Q: The target is a fibronectin type III domain-containing protein from Microbacteriaceae.

Its sequence is: MGLTAETGGGSGEVLLRWTQNPEPDVVSYIVLRATTPGGSLTQIGTVSRLEVTQFQYVPFVDSQATVAYYRVRAVDSAGQEGPKSTEVCGAAPGFSC

The starting minibinder is: SAEELIEEFIRQQRERLKLLKERQGRLSPSALFFLGRNAFEEFAFEVLGSPEKRRNMGEIMREFARRLLALVREFAQ

Predicted complex (target, then binder):
């Protein structure tokens, strides 16, 4: 999946990006966040797949972070959730992983 | 057509921006540039994958950039 995180410019901002799945039956992604490494995950958002393109980068902005630990999972057209990505640490301005 | 591709891409990016703004509140200028950069890269990848569109890549990318900038400015308010 290739999940990456970078510090945003605004307070609380972490900028997330991952590679869109090539499978045409993936329709959305779930973004998960924990406050500790390996910690309890909370869903913080979903992102719809873009239908006109394949092999794209999918962006997501978290605006309520300090230091956070992210994973992403794909969702297929039947509503089945794929495996969680590897964990990636992100830090908002003024913080560090 | 190239125009249809531009229009569809802009429509989907607008929807993505609306949902992010509704869920996360105002997006900072750096977040908007990040999202715009990502959209530009996504569109370029699509154009390069089409031999027909690749022949006119300069024109197509300039028009997309113009519309993408307008979209980003709309959400910067």
């Amino acid at each position: 999946m290739g999940l990456t995180a970078e510090t945003g410019g605004g307070s609380g901002e972490v900028l997330l990006r991952w590679t869109q799945n090539p499978e045409p039956d993936v329709v959305s992604y779930i973004v998960l966040r924990a406050t500790t490494p390996g910690g309890s995950l909370t869903q913080i958002g979903t992102v719809s797949r873009l239908e006109v393109t394949q092999f794209q980068y999918v962006p997501f902005v978290d605006s309520q972070a300090t230091v956070a630990y992210y994973r992403v999972r794909a969702v297929d057209s039947a509503g089945q959730e794929g495996p969680k990505s590897t964990e990636v640490c992100g830090a908002a301005p003024g913080f560090s992983c | 057509s190239a125009e249809e591709l531009i229009e569809e891409f802009i429509r989907q990016q607008r929807e993505r921006l609306k949902l992010l703004k509704e869920r996360q509140g105002r997006l900072s200028p750096s977040a908007l540039f990040f999202l715009g950069r990502n959209a530009f890269e996504e569109f370029a990848f699509e154009v390069l994958g089409s031999p027909e569109k690749r022949r006119n890549m300069g024109e197509i990318m300039r028009e997309f950039a113009r519309r993408l900038l307008a979209l980003v400015r709309e959400f910067a308010q």

All structures and binding effects here are predicted, and none is measured.

The first candidate gives the binder histidine in place of Gln12 and leucine in place of Phe34. Gln12 grazes target Leu50, Glu51 and Val52, while Phe34 rests on target Leu15 and Pro59. Would it bind more weakly than the start, or more strongly?

A: More weakly, the prediction says, so the start remains the running best. No reliable bound arrangement emerges. Leucine may cover less surface than the aromatic ring, but either swap could be responsible.

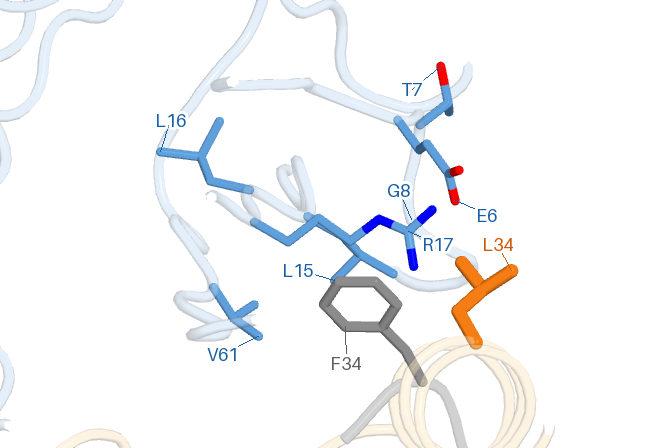
Leucine in place of binder Phe34, with the old side chain gray, the new one orange, and target residues including Leu15, Leu16 and Arg17 blue. Here and below, any dashes link polar atoms that lie close in one sampled model; a bond that most other predictions lack is treated as absent in the text.

Q: Binder Glu42, on the second helix, only brushes target Leu50, Gln56 and Tyr57. Does arginine in place of Glu42 strengthen or weaken the complex?

A: It is predicted to do neither, and Glu42 stays. Arginine lies against target Leu50 and Gln56, but the added contact and reversed charge seem to bring no net benefit.

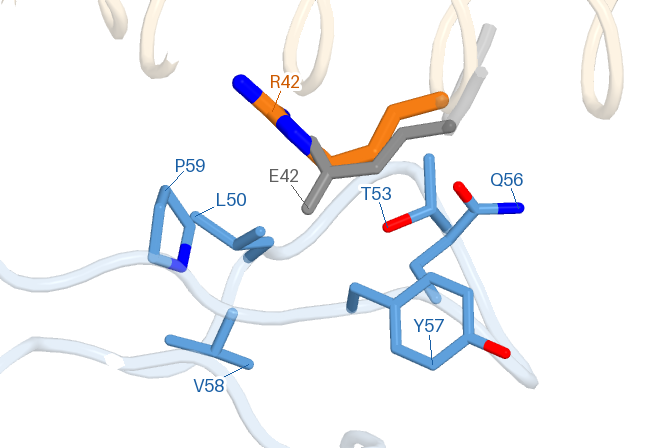
Arginine in place of binder Glu42, near target Leu50, Gln56 and Tyr57.

Q: Binder Glu41 forms a salt bridge with target Arg17. How would glutamine in place of Glu41 change the interaction?

A: No real change is expected, so Glu41 is kept. Glutamine hydrogen-bonds to the same arginine, which may make up for the lost charge pairing.

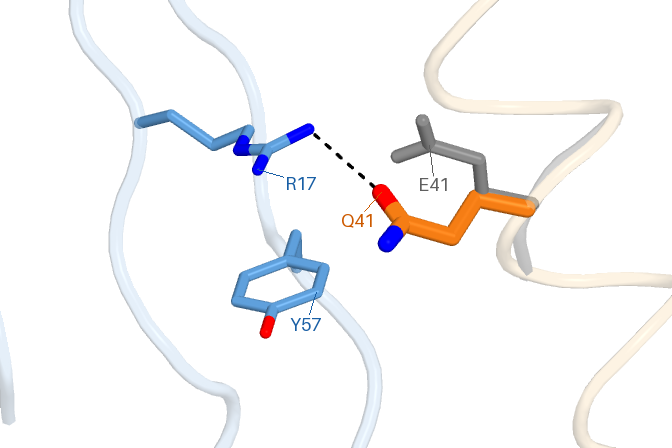
Glutamine in place of binder Glu41, beside target Arg17 and Tyr57.

Q: Binder Phe34 sits on target Leu15 and Pro59, and binder Phe45 skims target Gln54 and Phe55. Do glutamate in place of Phe34 and tyrosine in place of Phe45 give the target a stronger partner?

A: No, a weaker one by prediction, and both are dropped. The binder cannot be placed with confidence. A charge on that nonpolar patch is plausibly costly, though the tyrosine may contribute.

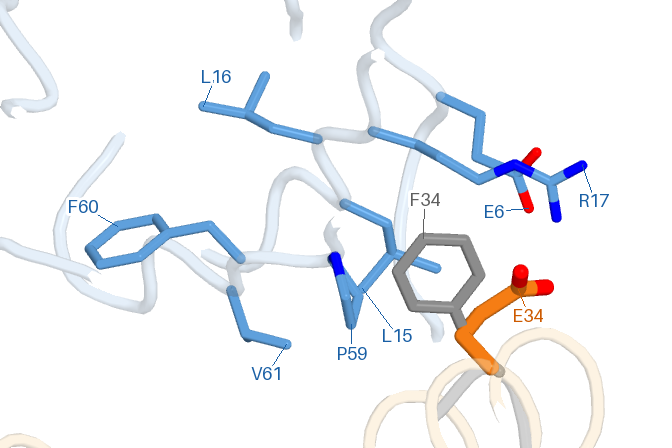
Glutamate in place of binder Phe34, overlaid on the earlier design's pose near target Leu15 and Pro59.

Q: Binder Gln24, on the first helix, leans on target Phe60, hydrogen-bonds to the backbone of target Val61, and bonds through its own backbone to target Ser63. Is the binder worse with asparagine in place of Gln24?

A: No, it is predicted to bind far better and becomes the running best. Asn24 keeps the backbone bond to target Val61, packs against that residue and hydrogen-bonds to Ser63. Binder Phe34 gains contact with target Leu16, while binder Ala31 eases off target Val61. The shorter amide probably fits this strand end more snugly.

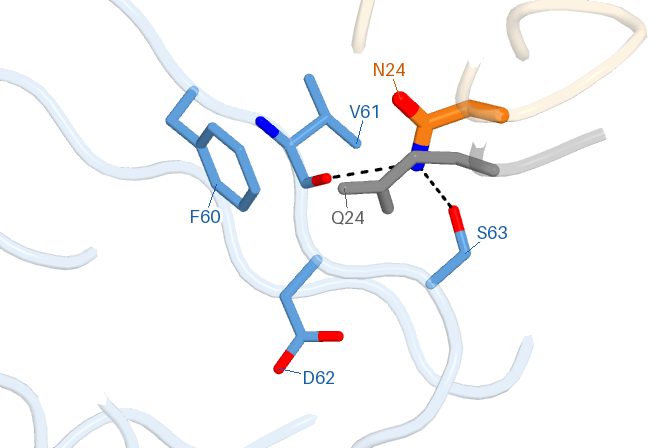
Asparagine in place of binder Gln24, with target Phe60, Val61 and Ser63.

Q: Next come tyrosine in place of Arg16 and glutamate in place of Ala31. Binder Arg16 bonds to target Tyr57's backbone and touches Pro59; binder Ala31 hardly reaches target Glu13, Leu15 and Val61. Does affinity go up or down?

A: Predicted affinity goes far down, so neither is kept. Tyr16 meets target Glu51 and Val52, and Glu31 touches target Val61 but sits near the negative Glu13. The binder shifts, and its Asn24 loses hold of target Val61. Both charge repulsion and the lost backbone bonds could matter.

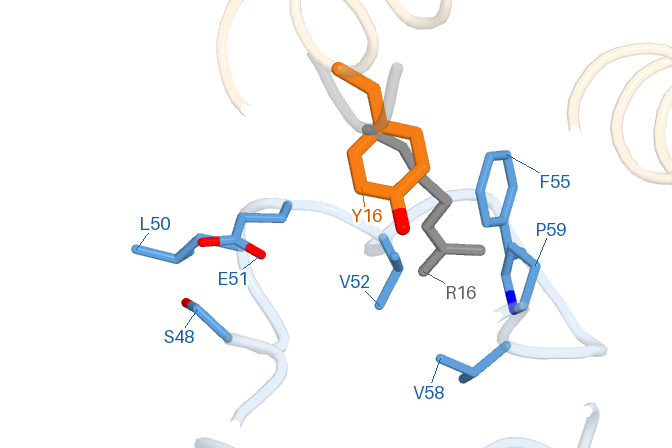
Tyrosine in place of binder Arg16, with target Glu51, Val52 and Pro59.

Q: Binder Asn24 holds target Val61 and Ser63, and binder Arg37 forms a salt bridge with target Glu6. With tyrosine in place of Asn24 and lysine in place of Arg37, would binding be weaker or stronger?

A: Much weaker, as modelled, and the running best stands. Tyr24 bonds to target Asp62 and lies along Asp62, Ser63 and Gln64, while Lys37 finds no lasting partner. Giving up both the Val61 bond and the salt bridge is a likely cause.

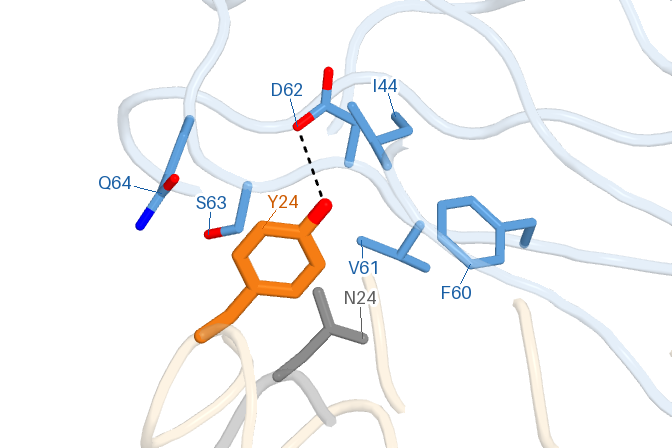
Tyrosine in place of binder Asn24, near target Val61, Asp62, Ser63 and Gln64.

Q: On the binder's second helix, Leu35 touches target Pro59 and Glu46 touches target Thr53. Do valine in place of Leu35 and alanine in place of Glu46 strengthen or weaken the complex?

A: They strengthen it in the prediction, and both join the running best. Val35 still meets target Pro59, Ala46 makes no steady contact, and binder Arg16 picks up target Gln56. Smaller side chains may let the helix settle better, but neither swap can be credited alone.

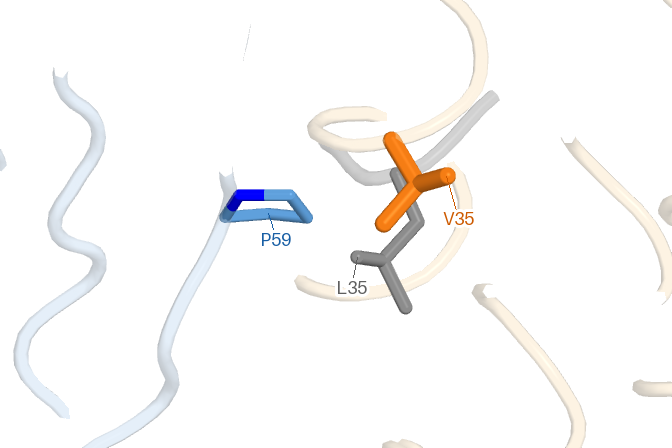
Valine in place of binder Leu35, beside target Pro59.

Q: Binder Asn24 engages target Val61 and Ser63, and binder Val35 sits on target Pro59. How would glutamine in place of Asn24 and phenylalanine in place of Val35 change the interaction?

A: They are expected to weaken it greatly, and are set aside. Gln24 retains only the backbone bond to target Val61, while Phe35 covers target Pro59 and Val61. This fits the earlier preference for asparagine, though the bulky ring may add to the cost.

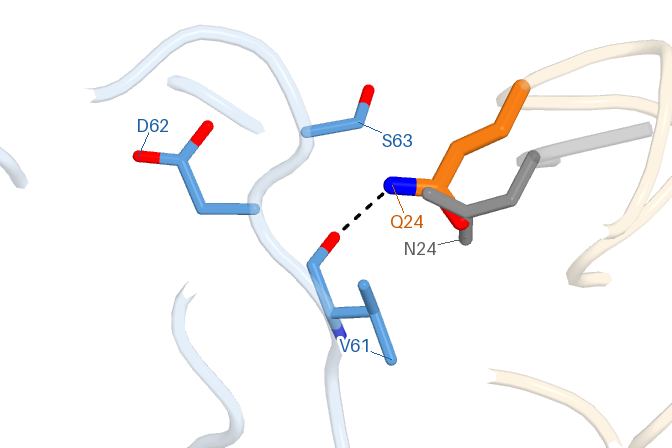
Glutamine in place of binder Asn24, with target Val61, Asp62 and Ser63.

Q: Binder Glu15 just grazes target Leu50, and binder Gly36 has no steady target contact. Do leucine in place of Glu15 and alanine in place of Gly36 make a stronger partner?

A: Yes, a stronger predicted partner, and the new running best. Binder Leu15 packs against target Leu50, although binder Arg16 lets go of target Gln56. Ala36 stays off the interface. Pairing the leucines may bury nonpolar surface, and alanine may steady the helix; their shares are unknown.

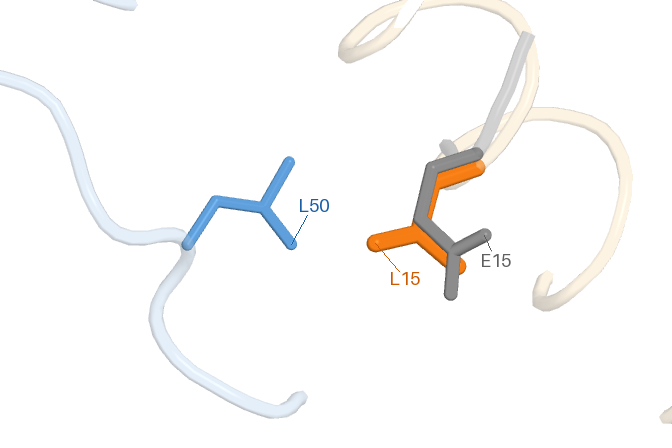
Leucine in place of binder Glu15, next to target Leu50.

Q: Ser28, in the binder's loop, hydrogen-bonds to target Glu13. Binder Glu42 now lies along target Phe55, Gln56 and Tyr57, bonding to Tyr57's backbone. Is the binder worse with arginine in place of Ser28 and histidine in place of Glu42?

A: Yes, computed binding is far worse, so both are discarded. Arg28 touches target Gly10 without the Glu13 bond. His42 keeps the packing and bonds to target Thr53 and the backbone from Gln54 to Gln56, while binder Glu41 loses its bond to target Tyr57. The new bonds apparently fail to repay the losses.

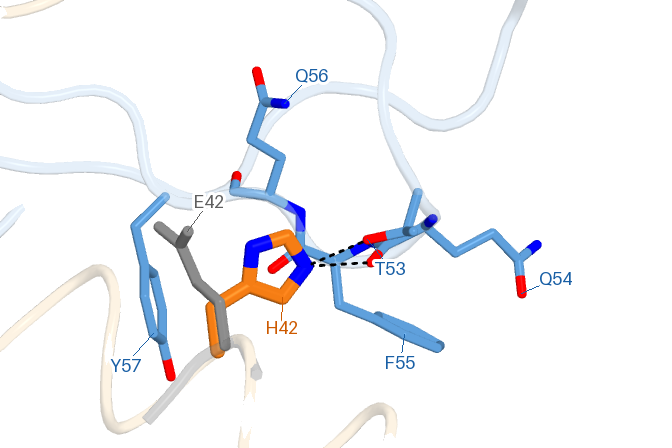
Histidine in place of binder Glu42, alongside target Thr53 through Tyr57.

Q: Binder Leu20 rests on target Pro59; binder Asn38 bonds to target Arg17 and touches Tyr57. Do phenylalanine in place of Leu20 and alanine in place of Asn38 push affinity up or down?

A: Sharply down, by prediction, and neither carries forward. Phe20 reaches target Val47, Pro59 and Phe60, and Ala38 touches target Tyr57 and Pro59. Binder Gln12, Leu15 and Arg16 lose contacts, so the ring may displace the first helix, though the missing Arg17 bond could also count.

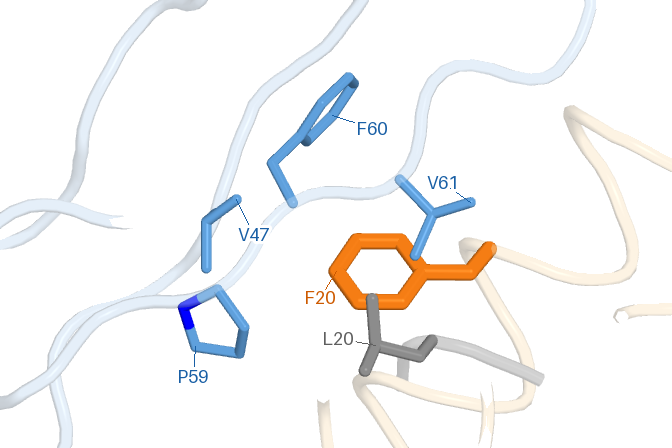
Phenylalanine in place of binder Leu20, among target Val47, Pro59 and Phe60.

Q: Binder Gln13 brushes target Gln56, and binder Glu42 lines target Phe55 through Tyr57 with its backbone bond to Tyr57. Would leucine in place of Gln13 and isoleucine in place of Glu42 make binding weaker or stronger?

A: Much weaker in the model, leaving the running best unchanged. Leu13 remains marginal. Ile42 touches target Gln56 and Tyr57, but its side chain cannot hydrogen-bond, and binder Gln12 loses its bond to target Gln56. Those polar losses may explain the drop.

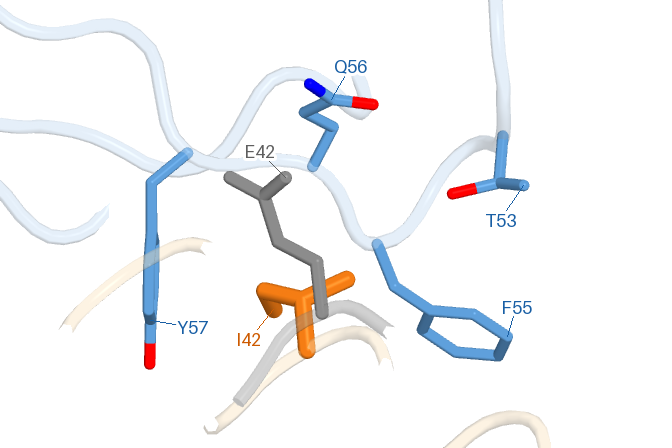
Isoleucine in place of binder Glu42, with target Phe55, Gln56 and Tyr57.

Q: Binder Arg23 hydrogen-bonds to the backbones of target Ile44 and Val61 and lies against Phe60. Does tryptophan in place of Arg23 strengthen or weaken the complex?

A: It greatly weakens the modelled complex, so Arg23 stays. Tryptophan only skims target Ile44, Gly45 and Phe60, and the binder shifts, losing contacts on both helices. A rigid ring probably cannot reproduce arginine's reach to separate backbone carbonyls.

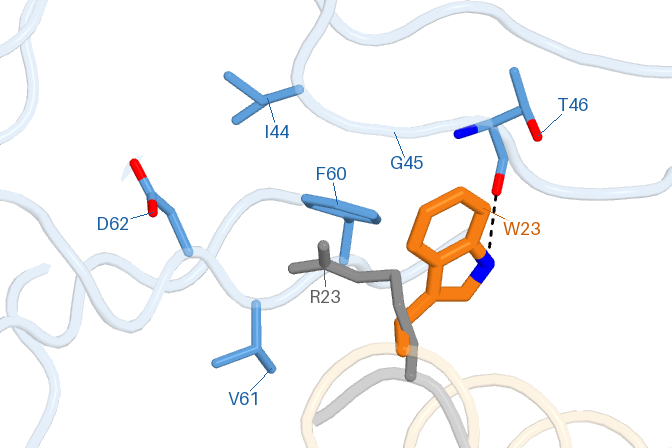
Tryptophan in place of binder Arg23, near target Ile44, Gly45, Phe60 and Val61.

Q: How would phenylalanine in place of Leu20 alone change the interaction, given that this binder leucine sits on target Pro59?

A: It is predicted to weaken it greatly, and Leu20 remains. The ring meets target Val47, Phe60 and Val61, while binder Gln12 loses target Val52 and Gln56, and binder Leu15 loses target Leu50. This swap is therefore costly even with binder Asn38 intact, probably because its bulk unseats the first helix.

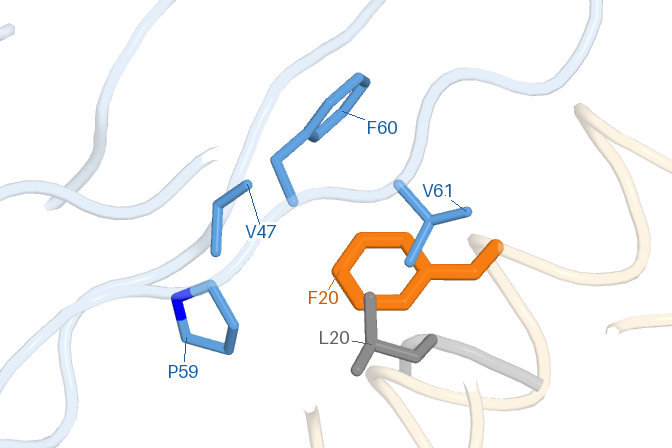
Phenylalanine in place of binder Leu20, with target Val47, Pro59, Phe60 and Val61.

Q: Binder Arg16 touches target Leu50 and Pro59 and bonds to Tyr57's backbone; binder Ser28 bonds to target Glu13. Do asparagine in place of Arg16 and valine in place of Ser28 give the target a stronger partner?

A: No, a far weaker one is predicted, and neither is adopted. With no dependable bound structure, contacts cannot explain it. Asparagine's short reach and valine's lack of a hydroxyl are both possible causes.

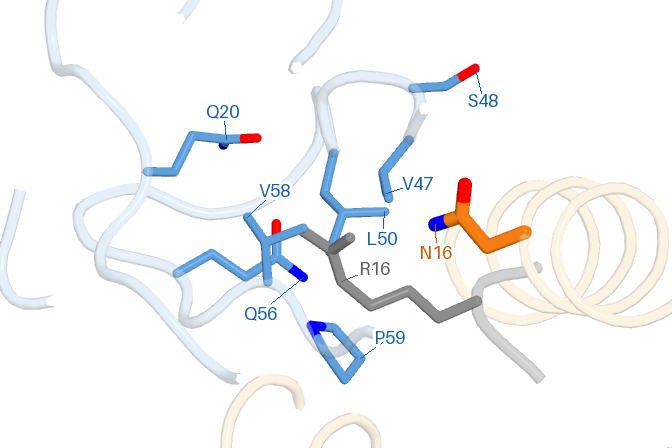
Asparagine in place of binder Arg16, with target Leu50, Gln56 and Pro59.

Q: Binder Arg23 bridges the backbones of target Ile44 and Val61, and binder Glu42 holds target Phe55 through Tyr57. Is the binder worse with asparagine in place of Arg23 and arginine in place of Glu42?

A: Yes, it is expected to bind worse, so the running best holds. Asn23 scarcely reaches target Phe60, while Arg42 keeps the packing and bonds to target Phe55's backbone. The lost bridge seems the likelier cause, since Arg42 alone is neutral, although that result comes from the starting design.

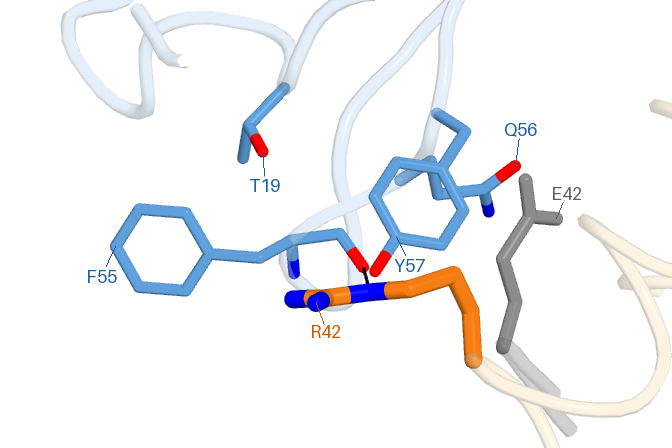
Arginine in place of binder Glu42, beside target Phe55, Gln56 and Tyr57.

Q: Binder Phe34 nestles among target Glu6, Leu15, Leu16, Arg17 and Pro59; binder Asn38 bonds to target Arg17 and touches Tyr57. Do tyrosine in place of Phe34 and tyrosine in place of Asn38 move affinity up or down?

A: Far down, as computed, and both are dropped. Tyr34 touches target Glu6 and Leu15, bonding to the latter's backbone. Tyr38 lies against target Arg17 and Tyr57 without the hydrogen bond. Enlarging side chains a helical turn apart may crowd this surface.

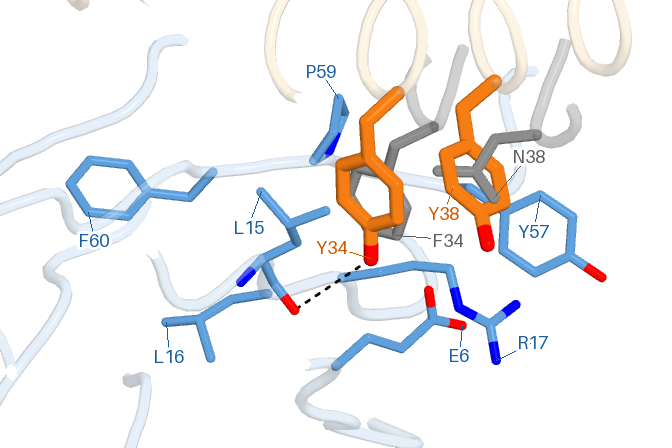
Tyrosines in place of binder Phe34 and Asn38, with target Glu6, Leu15, Arg17 and Tyr57.

Q: Binder Arg23 combines packing against target Phe60 with bonds to the Ile44 and Val61 backbones. Would a candidate with leucine in place of Arg23 bind more weakly or more strongly?

A: More weakly, by prediction, so arginine is retained. Leucine preserves the contact with target Phe60 but makes neither bond. Binder Leu19 and Leu20 gain contacts while binder Leu15 loses target Leu50, suggesting that nonpolar packing does not replace the backbone bridge.

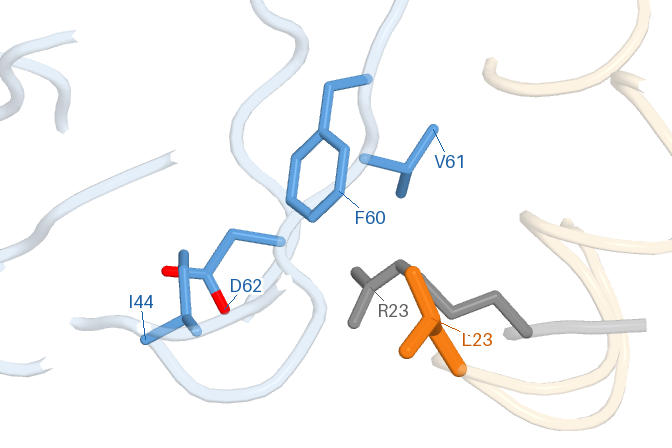
Leucine in place of binder Arg23, near target Ile44, Phe60 and Val61.

Q: Which design comes out best overall?

A: The one with leucine in place of Glu15, asparagine in place of Gln24, valine in place of Leu35, alanine in place of Gly36 and alanine in place of Glu46. It is predicted to bind far better than the start, with a confidently modelled interface.

Its sequence is: SAEELIEEFIRQQRLRLKLLKERNGRLSPSALFFVARNAFEEFAFAVLGSPEKRRNMGEIMREFARRLLALVREFAQ

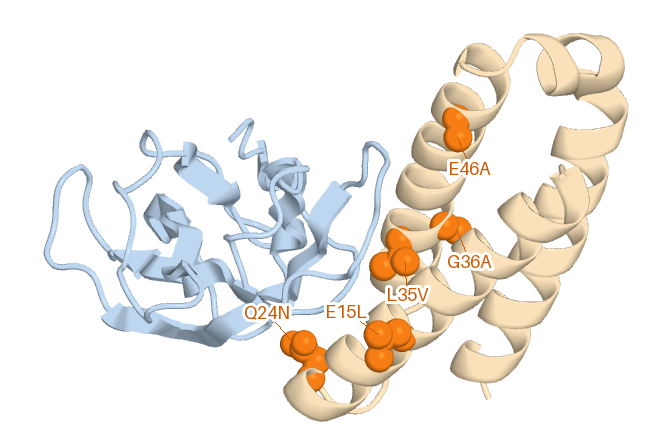
The whole final complex, with the target pale blue, the binder pale orange and the side chains that differ from the start as orange spheres.

Q: What does this target want from a binder?

A: On the first helix, the predictions favor polar side chains sized to reach the target's backbone: Asn24 for target Val61, and Arg23 for target Ile44 and Val61. They also favor leucine over phenylalanine at binder position 20, against target Pro59. Single swaps support each of these.

The evidence from paired swaps is less certain. It favors binder Phe34 on the patch around target Leu15 and Pro59, with binder Arg16 and Glu42 bonding to target Tyr57's backbone. Binder Ser28, Arg37 and Asn38 supply polar partners for target Glu13, Glu6 and Arg17, respectively. The favored design also has binder Leu15 against target Leu50, a compact Val35, and alanines at positions 36 and 46. In the starting design, glutamine at 41 or arginine at 42 is tolerated.

The predictions argue against aromatic bulk at binder positions 20 and 23 and, more tentatively, at 16, 24, 35 and 38, as well as negative charge at 31 or 34. New local contacts are a poor guide when they come at the cost of backbone bonds or of packing farther along the helices.